The target is a histidine phosphatase family protein from Pseudomonas.

Target sequence: MQATRLTLMCHARTAAQKQARFGLDEPLDVAWLEKRAEIGREYRNVRGLLCGPELRTRQTAALLDNEPRLVQALADCDFGRWRGLSVDELLQTEPQQLQAWRDDPDAAPHGGESVSHLCRRVGDWLASLENTPGHWLAVTHPFVIRAALINVLGCPAAMVNRIDIEPLSVIDLRFNHVWRLRAQGPAREVLE

Starting binder sequence: MTNAEFFKSILESDEGLMEELRRQIEEKYGFDPDDPNMTPHQEEILYQVMREILRKDFNQLLQ

This is the structural model for those sequences.
Amino acid sequence: MQATRLTLMCHARTAAQKQARFGLDEPLDVAWLEKRAEIGREYRNVRGLLCGPELRTRQTAALLDNEPRLVQALADCDFGRWRGLSVDELLQTEPQQLQAWRDDPDAAPHGGESVSHLCRRVGDWLASLENTPGHWLAVTHPFVIRAALINVLGCPAAMVNRIDIEPLSVIDLRFNHVWRLRAQGPAREVLE
Amino acid sequence: MTNAEFFKSILESDEGLMEELRRQIEEKYGFDPDDPNMTPHQEEILYQVMREILRKDFNQLLQ
């Protein structure tokens, strides 16, 4: 059976990220995007393009291909009542709850989805792809990519705090009989 | 507990963040952040520096 290859791409920047704010459904930062070279030429031959349901992931996917398919499992972590609030506001109004959220992956003080629940949702989705051969590109969110890495590497969920994801960055995963993270970098042929 | 007391307790539990607090206070403002006899002006400076350190630390989780 041919392997499943999955490339996870983080959406392009939004204004919420510049303001240190839990996002609402904001559009992409057009000024930021216009300073970037065209993206996605290397993915024109993928088996399929997937994206999360949010505006920021739909708009990013639109830069890449004509027909992305929406996948609810690729939705951002549900931040509940914290959506639209800044870290600075929360540090002043409910700092104990903000710290509990960081310290405990099972905590959901915002009333939404815990990091642990997110990790399980993403892990279940990865398992659903194990018999789906070919190269798939999925546009999603930093927390979803972090959760995918937690699942692939078998890390405790709290390790999401150790993974920084940049806008438009990509992570390559491959399944044959287990999921593997494929690090891609210069080979010896480049250094010769 | 005040926010200032809580911020201090978070920073005291993380040696890297506590070192950053000391570095900023001592280098930029020239007082000891552990001085029990800080002036109200020094206490305000300490609060604002702690708040900014924590804001940056939490902001990495949203990126």

Every structure and binding outcome described here comes from prediction, and none has been measured.

## Mutant 1: F58V

The edit F58V, in helix 3 of the starting binder, is predicted to impair binding. F58 lies against the target's V87, L91, L98, Q99 and R102, whereas valine reaches only V87 and L98. Contacts shift elsewhere too: the binder's D14 gains a salt bridge to target R102, while its R51 loses one to target D88. Valine is hydrophobic, but it is probably too short to cover the surface that the ring spans. The starting design remains the current lead.

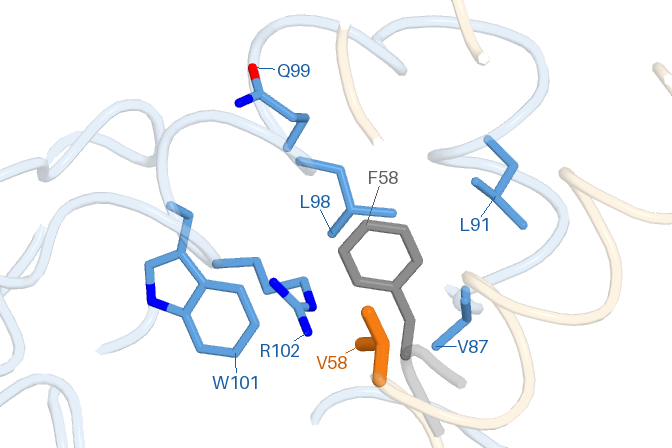
F58V beside target V87, L91, L98, Q99 and R102, with the old side chain in gray, the new one in orange and target residues in blue. Here and below, any dashes link polar atoms that lie close in one sampled model; the text goes by what most predictions agree on, which may be fewer bonds.

## Mutant 2: F58R and L62I

Together, F58R and L62I are predicted to impair binding severely. In the current lead, these helix 3 positions cover neighboring surfaces, with F58 on the patch around target L91 and L98, and L62 on target R21, F22 and V87. The mutant cannot be placed on the target with confidence, so its contacts are unknown. A positive charge among hydrophobic side chains and near target R102 is a plausible cause, although the pairing does not isolate it. Neither edit is kept.

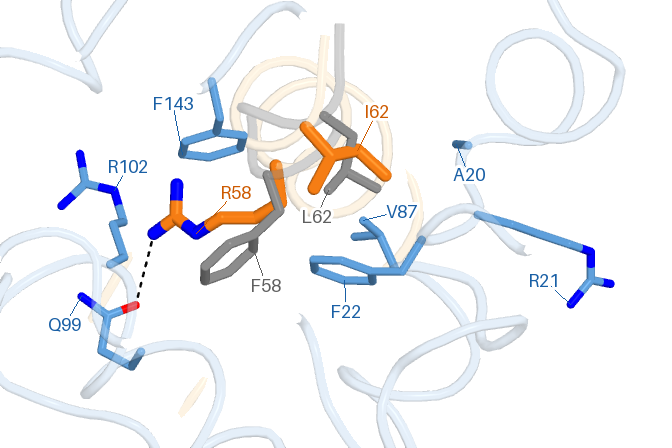
F58R and L62I with target R21, F22, V87, Q99 and R102.

## Mutant 3: N3Q and I10T

A large loss of binding is predicted for N3Q with I10T, both in helix 1. Before the edits, N3 hydrogen-bonds to the backbone of target Q92, and I10 rests on target Q99. Afterward, no reliable binding arrangement emerges. The longer glutamine may misplace the amide, or threonine may supply too little nonpolar surface, but the two effects cannot be separated. The current lead stands.

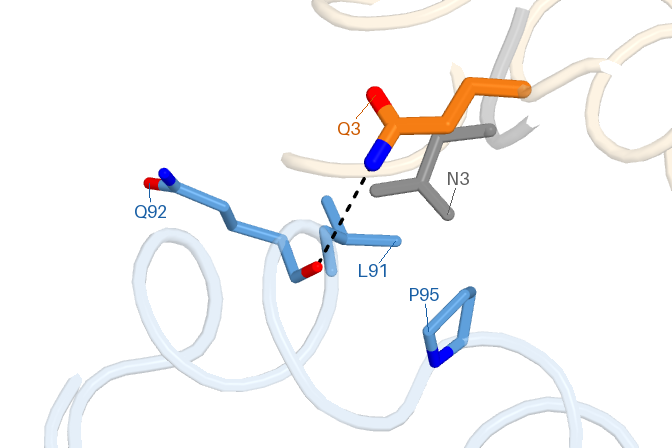
N3Q near target L91, Q92 and P95.

## Mutant 4: F7Q and L61Y

Combining F7Q in helix 1 with L61Y in helix 3 is predicted to impair binding. F7 covers target L91 and P95, and glutamine trades that packing for a hydrogen bond to the L91 backbone. The binder's L54 also loses touch with L91. Tyrosine at 61 retains the leucine's contacts with target W101, R102 and N161, along with the backbone hydrogen bond to R146. The visible loss is therefore around L91, which suggests, without proving, that F7Q is the costlier edit. Both are dropped.

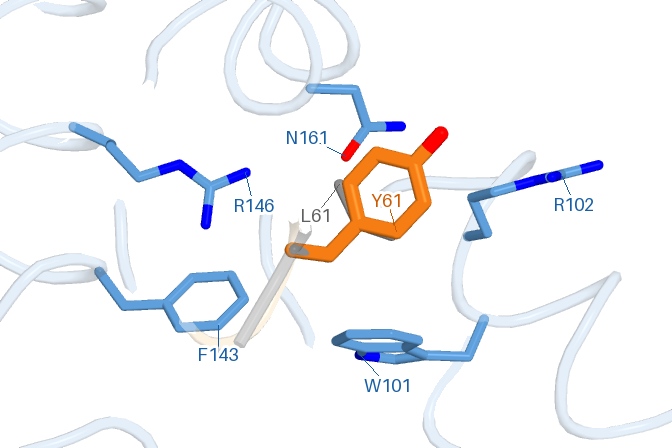
L61Y among target W101, R102, F143, R146 and N161.

## Mutant 5: Y47F and Q60M

The helix 3 pair Y47F and Q60M is also predicted to impair binding. Y47 only grazes target Q92, and without its hydroxyl the ring makes no consistent contact with the target. Methionine at 60 preserves the backbone hydrogen bond to target R146 and adds packing against target D164. A carboxylate is a poor partner for a nonpolar side chain, but these small differences do not clearly explain the result. The current lead is unchanged.

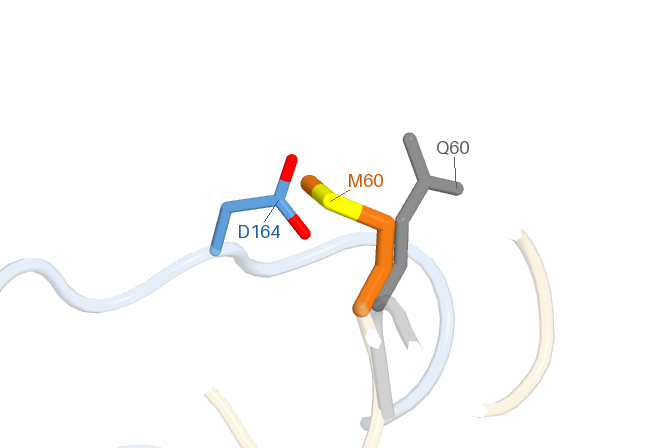
Q60M next to target D164.

## Mutant 6: F58K

On its own, F58K in helix 3 is predicted to impair binding greatly. The ring's packing from target V87 across to R102 gives way to a complex too uncertain to interpret. Lysine is long, but it lacks a broad flat face and would bring a charged tip toward target L91, L98 and R102. This single edit supports the suspicion that positive charge at 58 also harms mutant 2. F58 stays.

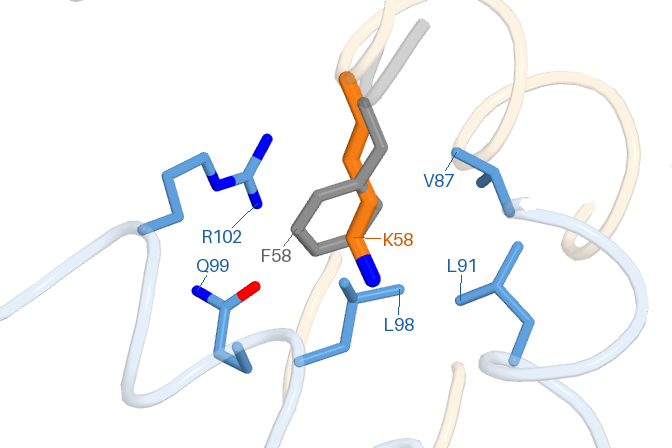
F58K, laid onto the earlier design's pose, with target V87, L91, L98, Q99 and R102.

## Mutant 7: F7L

F7L, a conservative edit in helix 1, is predicted to impair binding. Phenylalanine sits firmly on target L91 and P95, while leucine only brushes them. Helix 3 adjusts as well: F58 leaves target L91 and Q99 and meets W101, and L61 exchanges target R102 for F143. Together with mutant 4, this suggests that position 7 needs the reach of a ring as well as hydrophobic character. The edit is rejected.

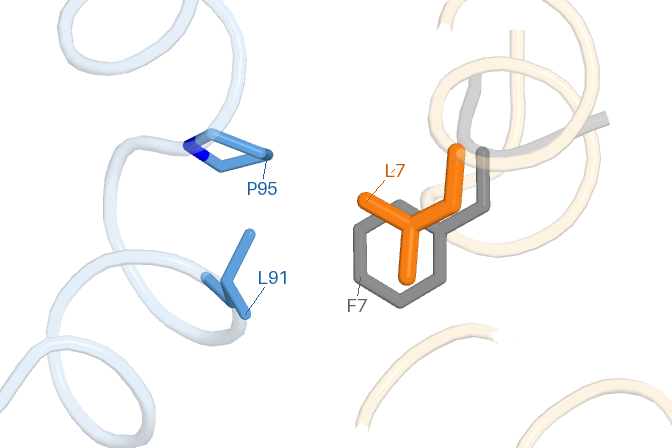
F7L facing target L91 and P95.

## Mutant 8: F58H

With F58H in helix 3, predicted binding is essentially unchanged. Histidine gives up the phenylalanine's contacts with target V87 and L91, but still lies against L98 and R102 and forms a hydrogen bond to Q99. Its tolerance, where valine and lysine fare poorly, suggests that a flat ring matters here and that a polar bond can offset some lost packing. With no clear gain, the current lead keeps F58.

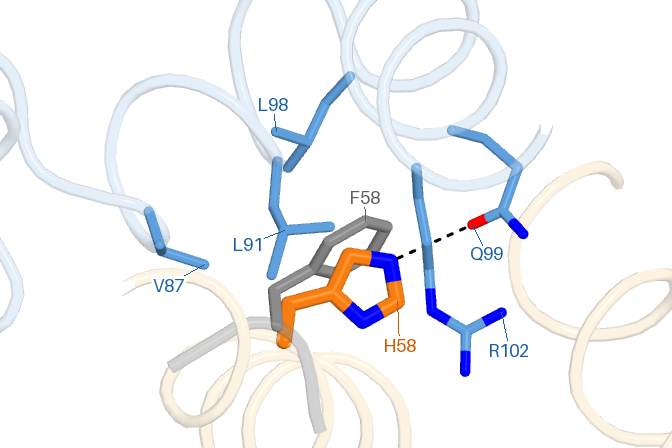
F58H with target V87, L91, L98, Q99 and R102.

## Mutant 9: N59K and L62I

N59K and L62I, near the end of helix 3, are predicted to improve binding. Lysine touches target A20, just as asparagine does. Isoleucine keeps the leucine's contacts with target R21, F22 and V87 and extends them to A20 and W101. Its branching close to the backbone may fit this meeting of loop and helix more closely, though the lysine could also contribute. The result further implicates F58R in mutant 2, which shares L62I. This mutant becomes the current lead.

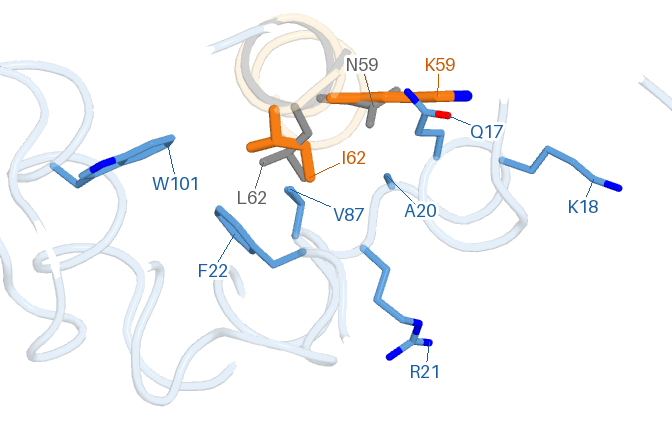
N59K and L62I beside target A20, R21, F22, V87 and W101.

## Mutant 10: F6N and Q63R

Predicted binding holds about level with F6N in helix 1 and Q63R at the binder's C-terminus. F6 rests on target P95, Q96 and Q99, while asparagine retains P95 and hydrogen-bonds to Q96. Arginine preserves the backbone hydrogen bond from position 63 to target R146 and adds a salt bridge to target E166. Meanwhile, binder F7 slips off target P95 and I10 moves onto it. Gains and losses may simply cancel, and neither edit is carried forward.

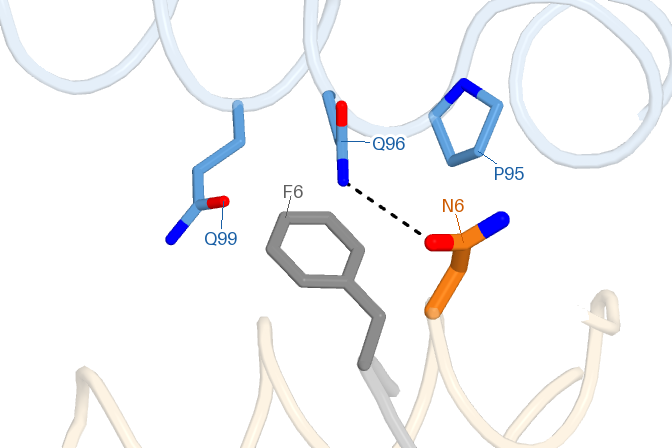
F6N near target P95, Q96 and Q99.

## Mutant 11: M1Y and L54G

The combination of M1Y at the N-terminus and L54G in helix 3 is predicted to impair binding sharply. M1 has no lasting contact, and tyrosine merely skims target Q99. Glycine removes the side chain that L54 places on target L91. Helix 1 also shifts, losing the hydrogen bond from N3 to target Q92 and the contact between F7 and target P95. L54G is the likelier cause, since glycine both leaves a gap and tends to destabilize helices. The current lead is retained.

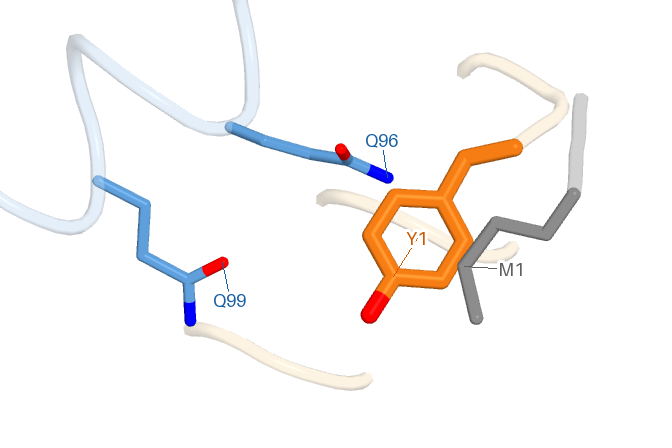
M1Y near target Q96 and Q99.

## Mutant 12: F6K

The single edit F6K in helix 1 is predicted to improve binding. Lysine keeps the phenylalanine's contacts with target P95 and Q96 but not Q99. Elsewhere in the binder, I10 gains target P95, S13 hydrogen-bonds to target R102 and Y47 to target Q92, while R51 loses its packing on Q92. Lysine may suit this fairly polar surface because its methylene chain can pack while its amine stays solvated, letting the helix settle differently. F6K joins the current lead.

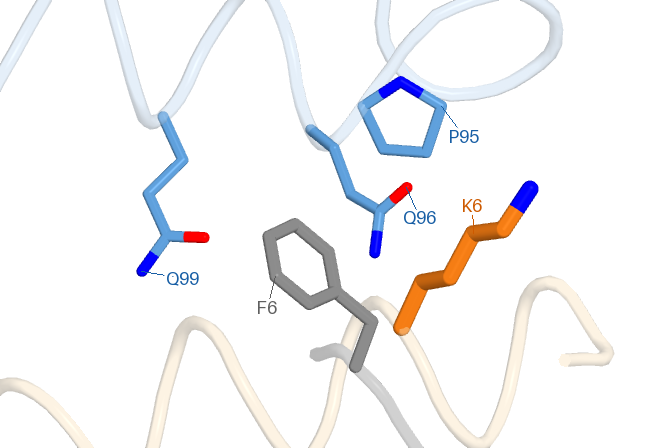
F6K against target P95, Q96 and Q99.

## Mutant 13: N3L and R51L

Introducing N3L in helix 1 and R51L in helix 3 is predicted to improve binding further. Position 3 exchanges its hydrogen bond to the target Q92 backbone for packing on Q92 and P95. Position 51 gives up a salt bridge with target D88 and lies against L91. The binder's R55 now pairs with D88, so that charge still has a partner. Extending nonpolar coverage around L91 and P95 probably helps, although neither leucine can be credited alone. Both enter the current lead.

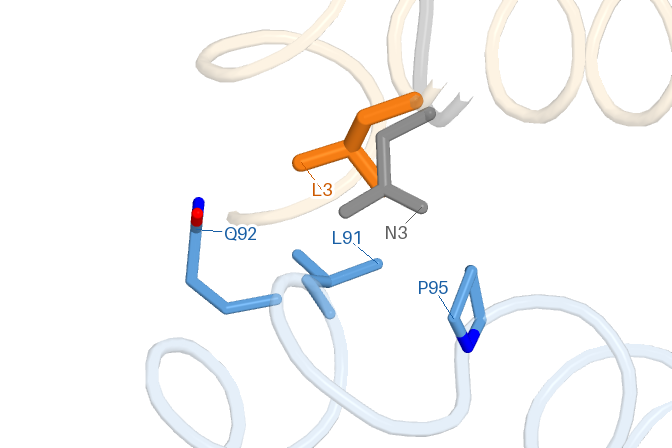
N3L beside target L91, Q92 and P95.

## Mutant 14: A4P and I10V

A4P and I10V, both in helix 1, are predicted to impair binding substantially. Neither alanine nor proline at 4 makes a persistent target contact. Valine at 10 keeps the isoleucine's contacts with target P95 and Q99 and adds a backbone hydrogen bond to target R102. However, binder L3 loses target Q92 and P95, and K6 loses Q96. Proline restricts the backbone and lacks an amide hydrogen, so it may reshape the start of the helix and displace these neighbors. The pair is discarded.

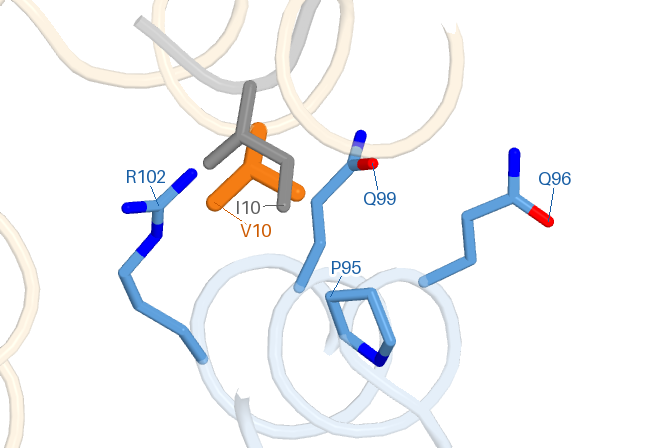
I10V with target P95, Q96, Q99 and R102.

## Mutant 15: L3T and F58I

Predicted binding falls steeply when L3T in helix 1 accompanies F58I in helix 3. Threonine loses the leucine's hold on target Q92 and P95 and scarcely reaches Q96. Isoleucine contacts target V87, L98, W101 and R102, but misses the L91 and Q99 covered by phenylalanine. Binder F7 also leaves L91, and K6 leaves P95 and Q96. Either edit could be responsible, and the retreat from L91 echoes F58V. The current lead keeps L3 and F58.

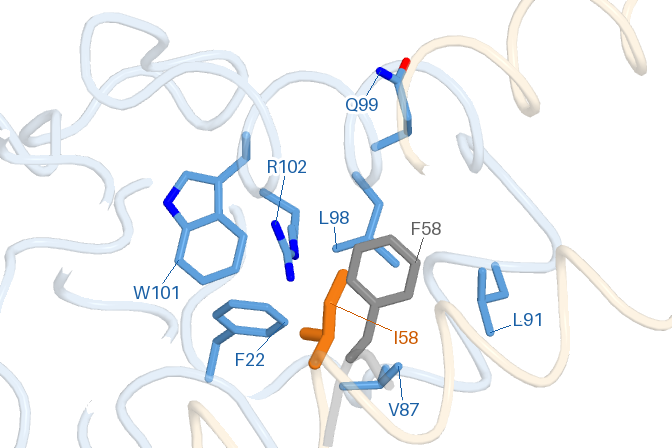
F58I among target V87, L91, L98, Q99, W101 and R102.

## Mutant 16: L54F and L61Y

In helix 3, L54F with L61Y is predicted to impair binding heavily. The original leucines contact target L91 from position 54, and target W101, R102 and N161 from position 61. With both enlarged, the binder has no dependable modelled position. Tyrosine at 61 preserves its contacts in mutant 4, so crowding by F54 is a reasonable suspicion, but both mutants containing Y61 fare worse than their parents. The leucines remain.

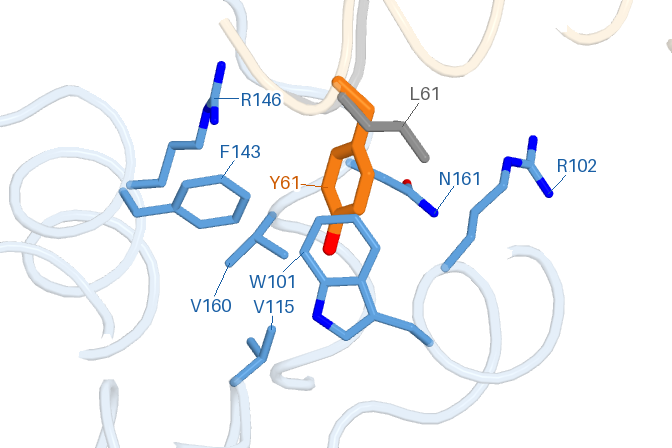
L61Y surrounded by target W101, R102, F143, R146 and N161.

## Mutant 17: I10V and R55Q

I10V in helix 1 and R55Q in helix 3 leave predicted binding much the same. Valine retains the isoleucine's contacts with target P95 and Q99 and adds Q96, which binder K6 loses. Glutamine replaces the arginine's salt bridge to target D88 with a hydrogen bond and also touches target L91. Both edits appear to preserve the roles of their positions, which points more strongly to A4P as the problem in mutant 14. Neither is adopted.

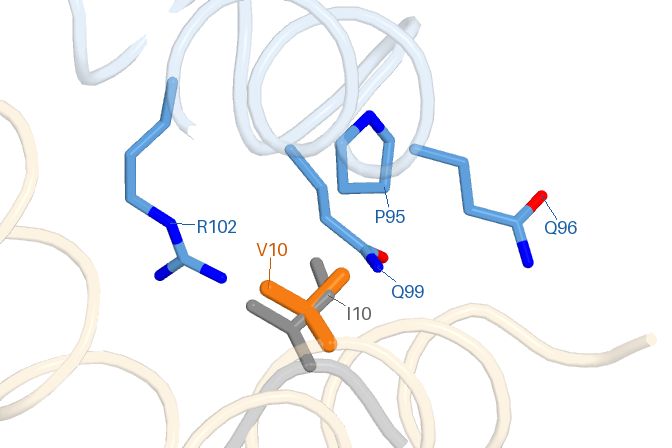
I10V alongside target P95, Q96, Q99 and R102.

## What the target wants from a binder

The best design is mutant 13, which carries N3L, F6K, R51L, N59K and L62I. It has a confidently modelled interface and is predicted to bind far better than the starting design.

Final binder sequence: MTLAEKFKSILESDEGLMEELRRQIEEKYGFDPDDPNMTPHQEEILYQVMLEILRKDFKQLIQ

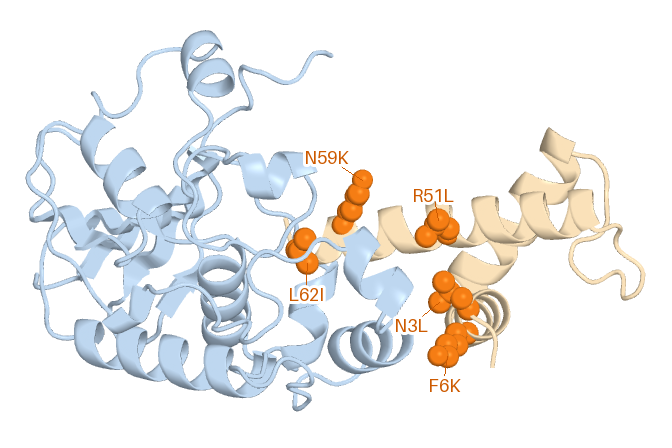
The whole final complex, with the target in pale blue, the binder in pale orange and the side chains that differ from the start as orange spheres.

The predictions favor broad nonpolar coverage of target V87, L91, P95 and L98. Binder position 58 is central and appears to need a flat ring, with phenylalanine and histidine performing similarly. Phenylalanine is preferred at 7, and leucines at 3, 51 and 54 complete the packing around L91 and P95. At the end of helix 3, L61 lies against target W101, R102 and N161, while I62, favored together with K59, fits against A20, R21, F22, V87 and W101.

Around this core, the predictions favor lysine at 6 and accept isoleucine or valine at 10. Arginine or glutamine at 55 can partner target D88. In the final model, binder D57 and S13 engage target R102, and the backbone at 61 and 63 hydrogen-bonds to target R146.

The predictions argue against a positive charge or a branched aliphatic side chain at 58, and against removing the ring at 7. On the weaker evidence of paired edits, they also disfavor proline at 4, glycine or phenylalanine at 54, tyrosine at 61, and threonine or glutamine at 3.